The surface covered by the nanobody was a largely hydrophobic patch of β-strands, bordered by loops bearing aromatic, proline and acidic residues, on an AraC family transcriptional regulator from Novosphingobium. All structures and binding effects described here were predicted by computation, and none was measured.

The target sequence, possibly a single domain of the protein, was: MFRDAPRASRPARHHRTAGERLWHALSALAGARAILVSQRETPWASVTFSGARHSFTLRFDEAEAIEDGEHLIAVLPDHPFHIPGHLVADASVARADHTLLPAPRLELDIDILLLEAS

The starting nanobody sequence was: QVQLVESGGGLVQPGGSLRLSCAASGFSLSAYLMTWVRQAPGKGPEWIAVISKTSDFGRTDSTKGRFTISRDNAKNTLYLQMTSLKPEDTALYYCAKLAPHTLEISYRGPGTQVTVSS

Structure prediction before any mutation:
Amino acid sequence: MFRDAPRASRPARHHRTAGERLWHALSALAGARAILVSQRETPWASVTFSGARHSFTLRFDEAEAIEDGEHLIAVLPDHPFHIPGHLVADASVARADHTLLPAPRLELDIDILLLEAS
Amino acid sequence: QVQLVESGGGLVQPGGSLRLSCAASGFSLSAYLMTWVRQAPGKGPEWIAVISKTSDFGRTDSTKGRFTISRDNAKNTLYLQMTSLKPEDTALYYCAKLAPHTLEISYRGPGTQVTVSS
């Protein structure tokens, strides 16, 4: 059975990526009702800096969750992320899409620019 | 009109300390990611510290533990506290405003010279 490998994941050797750490921080801010639709990491560099742009699409279904998403919109740009070995250079909501039919829904595209700190 | 004016450079002995200032006008420091960059003769520019809009910061390994970036939003002034200065720290130091999202330098000051020699 391909899923019976007893050593497929050992916690002491599993290293969380910067993207995983960033998602854990973002999800704590977004709340438990946020649904992660997608997460994408695009390498990014300038003459001076290197890192990655992390793009998240989150969905908030129904009124309580939509309030969580609206709160996230308000606080995200100034949230003090602390990601080991990195600096959050920019955090913004690139798109907010409210729909009412067939049911109330808020969908957010969030871009976070994460620089490598040496 | 955006302006950045650095001051506080000079001649200092190895092991000494300096505090550089960068007075900003025409924009609010709290709205942008800001950086200190240095350029030694015959070398390309080297970023040395960056401060986020929420005052988190990062430093290069070569200045880690010796240089600290900070700002005073009320005075619209950015600082670089330098300690344990070494001859290899000799360079022109300038502050720069970074463009949102791209982090390209959108404006930089003329710089202040720091010379570390015995």

Residues were numbered sequentially along each chain, without an antibody numbering scheme. Each step introduced substitutions into the template, meaning the best design so far, and was compared with it. The first template was the starting nanobody, which could not be placed reliably on the target.

In step 1, Phe57 to Arg in CDR2 and Thr102 to Lys in CDR3 gave a poorer predicted binder. Both substitutions added positive charge, but the variant's position on the target was also uncertain, so no contact could explain the result. The starting design remained the template.

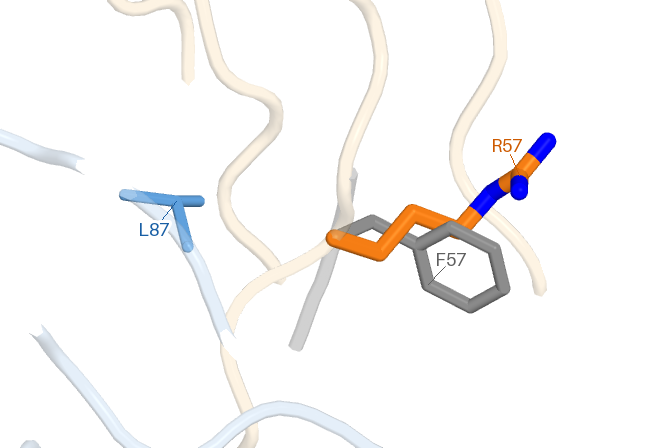
Phe57 to Arg near target Leu87, with the old binder laid onto the new pose, the old side chain in gray, the new in orange and the target in blue. Each close-up shows one of several predicted models, with close polar atoms joined by dashes; some don't hold up in repeat predictions, and the text doesn't count them.

Step 2 changed Ala31 to Lys in CDR1, and the variant scored above the template. The nanobody now adopted a defined pose, although Lys31 itself made no persistent contact with the target, leaving the gain without a direct structural explanation. Lys31 was carried forward.

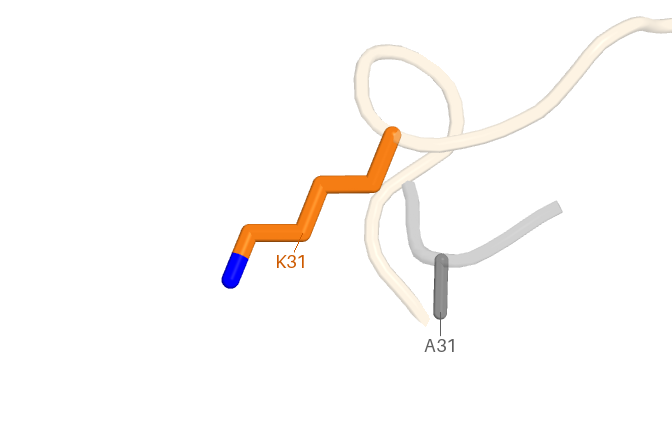
Ala31 to Lys, with no target residue near enough to be drawn.

For step 3, Ser52 to Asn with Thr54 to Gly in CDR2, the predicted effect was negative. Ser52 had rested against target Leu87 and Thr54 against target Pro80, whereas the variant had no dependable pose. Glycine may have removed support and loosened the loop, but the substitutions were not tested separately. The pair was discarded.

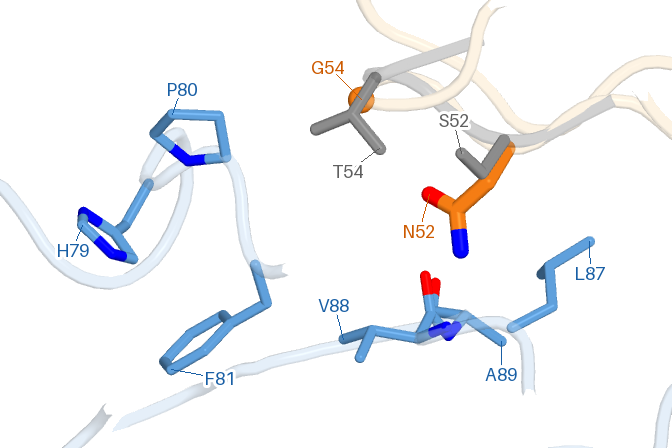
Ser52 to Asn and Thr54 to Gly, with the variant laid onto the earlier pose, near target Pro80, Leu87 and Val88.

Val50 to Tyr in CDR2, step 4, was expected to reduce affinity. Val50 had sat against target Phe49 and Leu87, and with tyrosine the nanobody could no longer be positioned with confidence. The space between these hydrophobic residues was probably too small for a phenol ring. Valine was retained.

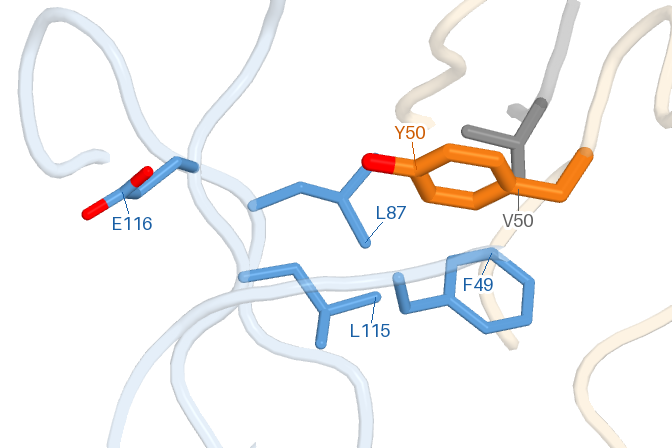
Val50 to Tyr beside target Phe49, Leu87, Leu115 and Glu116.

In step 5, Gly58 to Leu in CDR2, the modelled interface improved greatly. Glycine had only grazed target Leu87 and Ala117, whereas leucine lay across target His86, Leu87, Leu115, Glu116 and Ala117, apparently covering strand surface that had been left bare. Elsewhere, binder Thr35 reached target Phe49, binder Asp56 met target Leu87, and framework Asp61 formed a backbone-to-backbone hydrogen bond with target Ser118. This variant became the template.

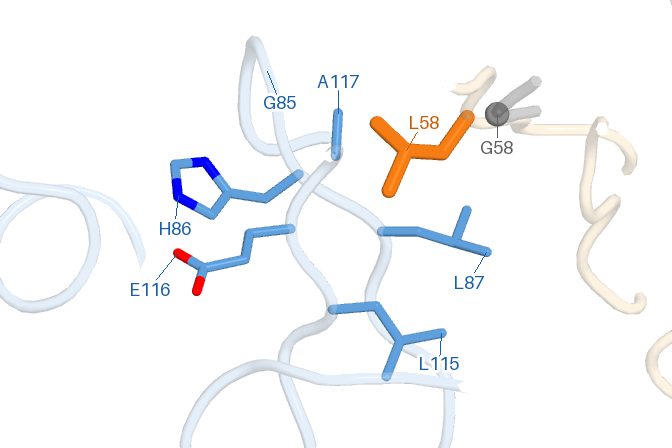
Gly58 to Leu with target His86, Leu87, Leu115, Glu116 and Ala117.

Step 6, Leu58 to Ala, scored far below the template. Of leucine's target partners, alanine kept only Leu87. Binder Asp56 also left that residue, and framework Trp47 and Asp61 lost their hydrogen bonds to the target backbone at Thr48 and Ser118. A methyl group seemed too short to span the strands and steady the neighboring contacts, and Leu58 stayed.

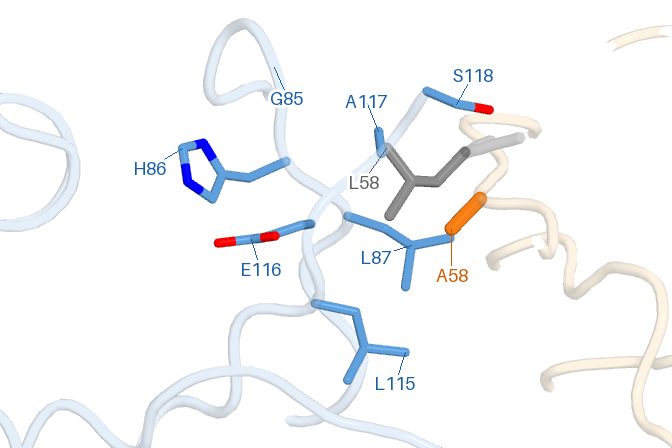
Leu58 to Ala near target Gly85 through Leu87 and Leu115 through Ser118.

Step 7 combined Ser52 to Ile with Asp56 to Gln in CDR2 and yielded a poorer predicted binder. Ile52 touched target Leu87, as serine had. Asp56 had hydrogen-bonded to target His82 and leaned on target Leu87; Gln56 instead lay against the histidine and bonded to the backbone of target Phe81. Binder Trp47 lost its bond to target Thr48. The shorter, charged aspartate may have suited the histidine better, although Ile52 could also have been responsible. Neither was kept.

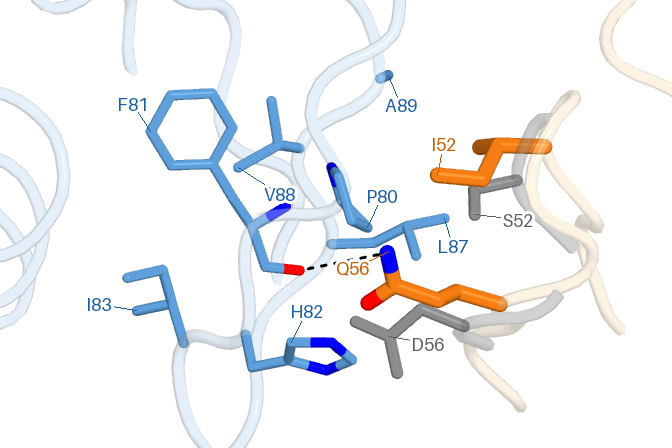
Asp56 to Gln and Ser52 to Ile near target Phe81, His82 and Leu87.

Leu33 to Met in CDR1, step 8, had an essentially neutral predicted effect. Both side chains contacted target Ala89, suggesting that either aliphatic shape could serve there. New contacts from binder Asp56 to target His82 and from binder Leu58 to target Gly85 brought no evident benefit, and the template was unchanged.

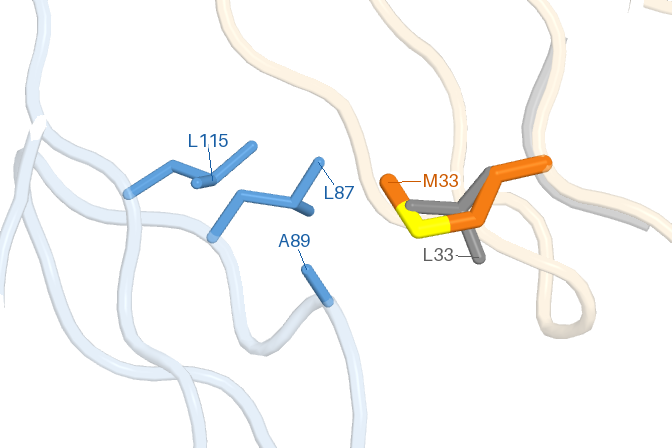
Leu33 to Met with target Leu87, Ala89 and Leu115.

With Leu58 to Phe in CDR2 and Leu103 to Phe in CDR3, step 9, the modelled interface deteriorated sharply. Phe58 kept leucine's partners and added target Gly85. Phe103 held target Trp44, Ala89 and Leu113 but lost Phe49 and Leu115. Binder Lys53 gained a salt bridge to target Asp90, while binder Thr35 and Trp47 lost contacts. One or both rigid rings may have propped the surfaces apart. Both leucines were retained.

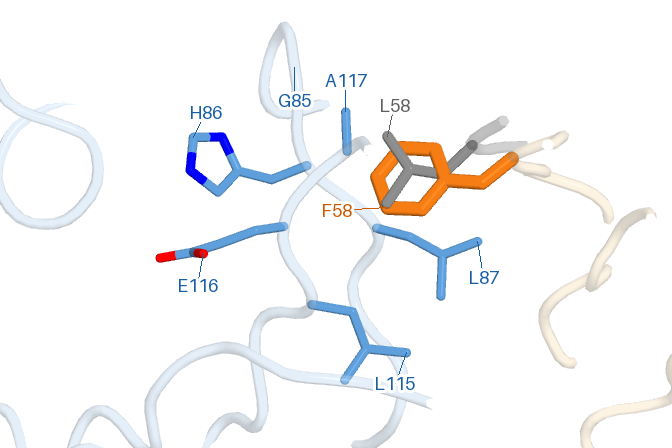
Leu58 to Phe near target Gly85 through Leu87 and Leu115 through Ala117.

Step 10, Lys53 to Ile plus Thr54 to Gly in CDR2, was expected to reduce affinity. Lys53 had formed a salt bridge with target Asp78 and a hydrogen bond to the backbone of target Pro77; isoleucine, capable of neither, simply abutted the aspartate. Gly54 only brushed target Pro80 and Phe81, where threonine had rested on the proline. Surrounding contacts were rearranged, with binder Leu33 replacing Val50 against target Leu87. Either substitution could have been costly, and both were dropped.

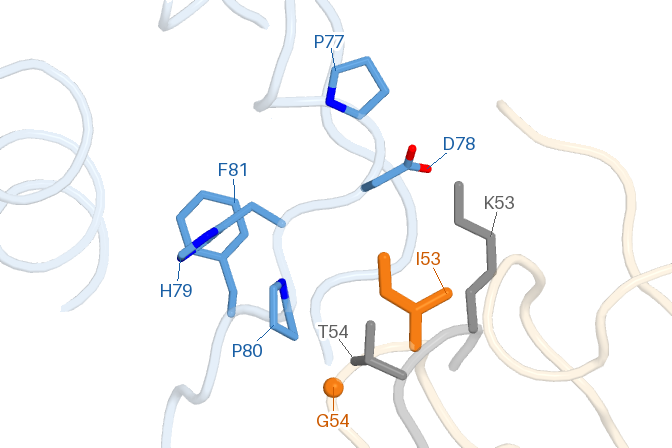
Lys53 to Ile and Thr54 to Gly along target Pro77 through Phe81.

In step 11, Asp56 to Thr and Leu58 to Gly produced a much poorer predicted binder. Neither new CDR2 residue held a lasting contact, so the bond to target His82 and leucine's coverage of the strands both disappeared. Binder Phe57 settled against target Gly85, His86 and Leu87 but evidently did not compensate. The result agreed with steps 5 and 6, though threonine's share was unknown. The template stood.

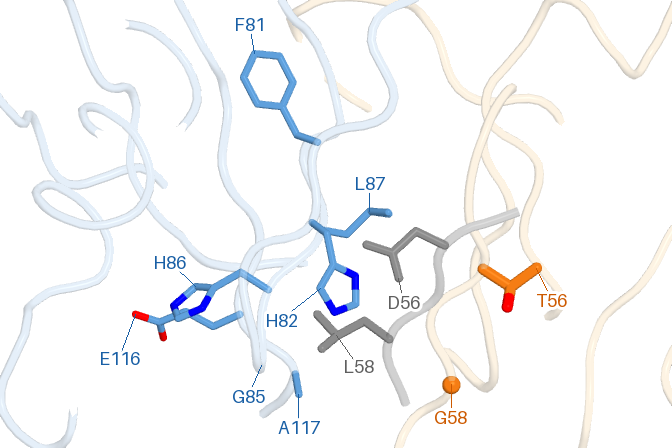
Leu58 to Gly and Asp56 to Thr near target His82, His86, Leu87 and Ala117.

The predicted effect of step 12, Ser52 to Ile with Lys53 to Val, was strongly negative. Ile52 again met target Leu87, but Val53 offered nothing in place of lysine's polar links to target Pro77 and Asp78. Hydrogen bonds from binder Trp47, Asp56 and Asp61 were also lost. Adjacent β-branched residues may have shifted CDR2, and neither was adopted.

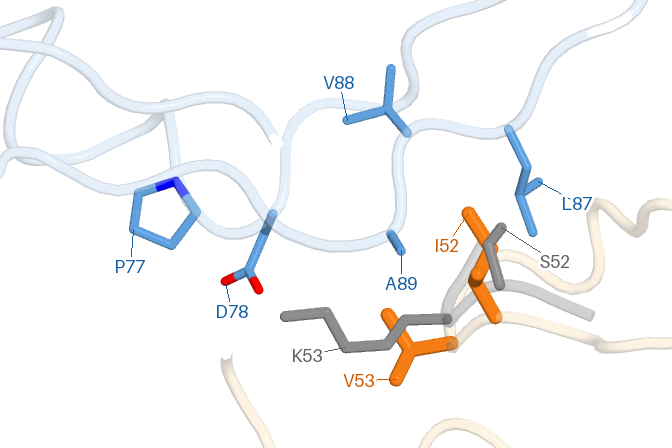
Ser52 to Ile and Lys53 to Val with target Pro77, Asp78 and Leu87.

Step 13 paired Ser52 to Asn in CDR2 with His101 to Lys in CDR3 and was expected to enhance affinity. Asn52 preserved the contact with target Leu87 and added a hydrogen bond to the backbone of target Val88, as suits an amide beside an exposed strand. Lys101 gave up histidine's contact and hydrogen bond with target Asp90 and only skimmed target Trp44 and Leu113. Binder Asp56 gained contact with target His82, while binder Lys53 lost its salt bridge. The new hydrogen bond was a plausible contributor, but Asn52 had also been in the poorer variant of step 3, and neither substitution could be credited alone. Both entered the template.

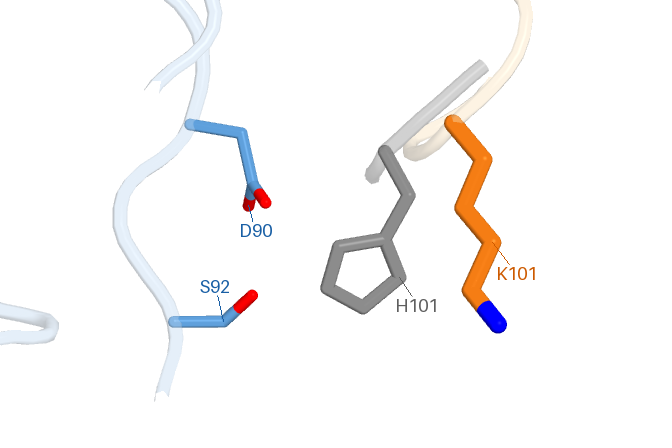
His101 to Lys beside target Asp90 and Ser92.

Thr102 to Met in CDR3, step 14, scored about level with the template. Threonine had scarcely reached target Trp44 and Ser46; methionine lay against both, with a backbone hydrogen bond to the serine. Binder Leu103, however, lost target Leu113, which perhaps offset the gain. Thr102 was kept.

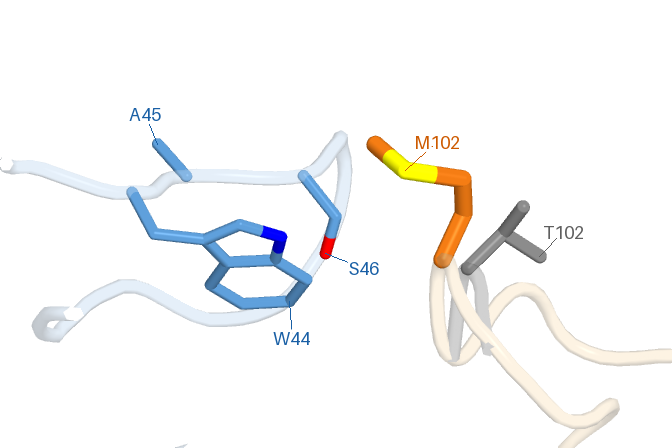
Thr102 to Met with target Trp44, Ala45 and Ser46.

Step 15 changed Leu98 to Tyr in CDR3, giving a far poorer predicted binder. Both residues contacted target Phe49, but in the variant binder Thr35 lost that ring, and binder Asp56 no longer nestled against target His82 and Leu87. Binder Lys53 regained its polar links to target Pro77 and Asp78. The larger side chain may have tilted the nanobody, and leucine remained.

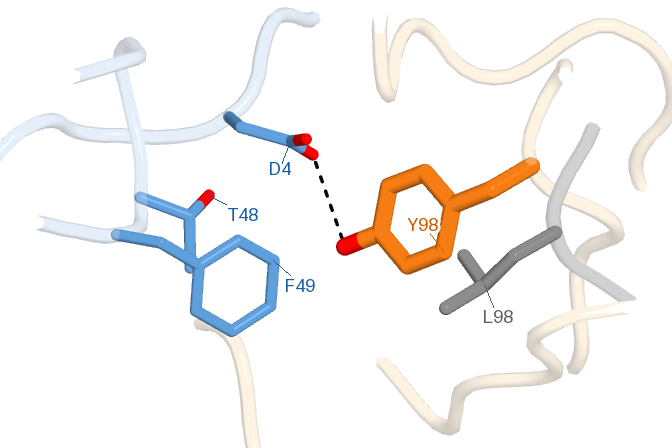
Leu98 to Tyr near target Asp4, Thr48 and Phe49.

After Leu33 to Lys in CDR1 and Val50 to Leu in CDR2, step 16, the modelled interface deteriorated markedly. Lys33 stayed against target Ala89 and added a hydrogen bond to its backbone, while Leu50 kept target Phe49 and Leu87. Further away, binder Asp56 lost its bond to target His82, and binder Leu103 left target Leu113. A partly buried charge, extra bulk at position 50, or both may have disturbed the fit. The variant was set aside.

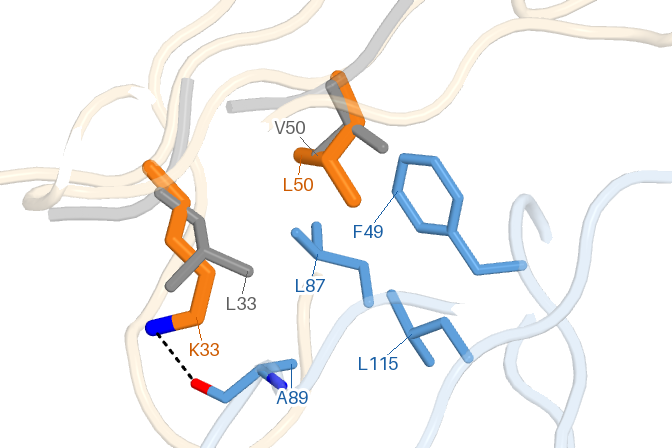
Val50 to Leu and Leu33 to Lys with target Phe49, Leu87, Ala89 and Leu115.

In step 17, Asn52 to Trp in CDR2 scored far below the template. Tryptophan lay on target Val88 and Ala89, giving up asparagine's hydrogen bond and its contact with target Leu87. Binder Asp56 parted from target His82 and binder Thr35 from target Phe49, although binder Lys53 recovered its salt bridge. The indole was probably too large for this site, and Asn52 was retained.

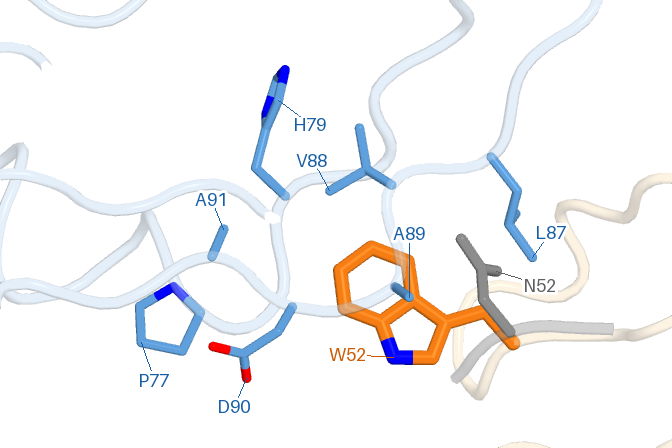
Asn52 to Trp near target Pro77, His79 and Leu87 through Ala91.

The best design overall came from step 13 and carried Ala31 to Lys, Ser52 to Asn, Gly58 to Leu and His101 to Lys. It was a far better predicted binder than the starting nanobody, and its interface was modelled with confidence.

Its sequence was: QVQLVESGGGLVQPGGSLRLSCAASGFSLSKYLMTWVRQAPGKGPEWIAVINKTSDFLRTDSTKGRFTISRDNAKNTLYLQMTSLKPEDTALYYCAKLAPKTLEISYRGPGTQVTVSS

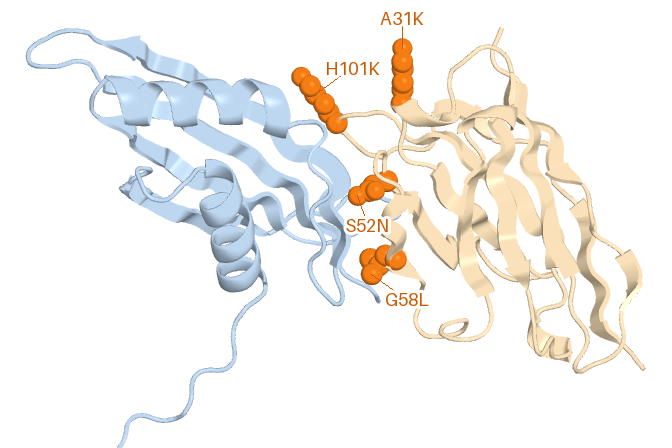
The whole final complex, with the target in pale blue, the binder in pale orange and side chains differing from the start as orange spheres.

Taken together, the predictions favored a binder that covered the hydrophobic surface around target Phe49, Leu87 and Leu115 with closely fitting aliphatic side chains. The clearest preference was for leucine at binder position 58, where glycine and alanine scored far lower. Binder Val50 and Leu98 met target Phe49, supported by binder Thr35 and Trp47, while binder Leu103 spanned target Trp44, Phe49, Leu113 and Leu115. At binder position 33, leucine and methionine served about equally against target Ala89.

Around this core, the predictions favored compact polar residues in CDR2: Asn52 bonded to the backbone of target Val88, Thr54 against target Pro80, and Asp56 bonded to target His82, although this evidence came mostly from paired substitutions. They disfavored aromatic replacements at binder positions 50, 52 and 98, phenylalanine at 58 and 103 together, and the pairs that put lysine at 33 or a hydrophobic residue at 53. Extra local contacts were not sufficient, and several variants that gained them while losing contacts elsewhere were much poorer predicted binders.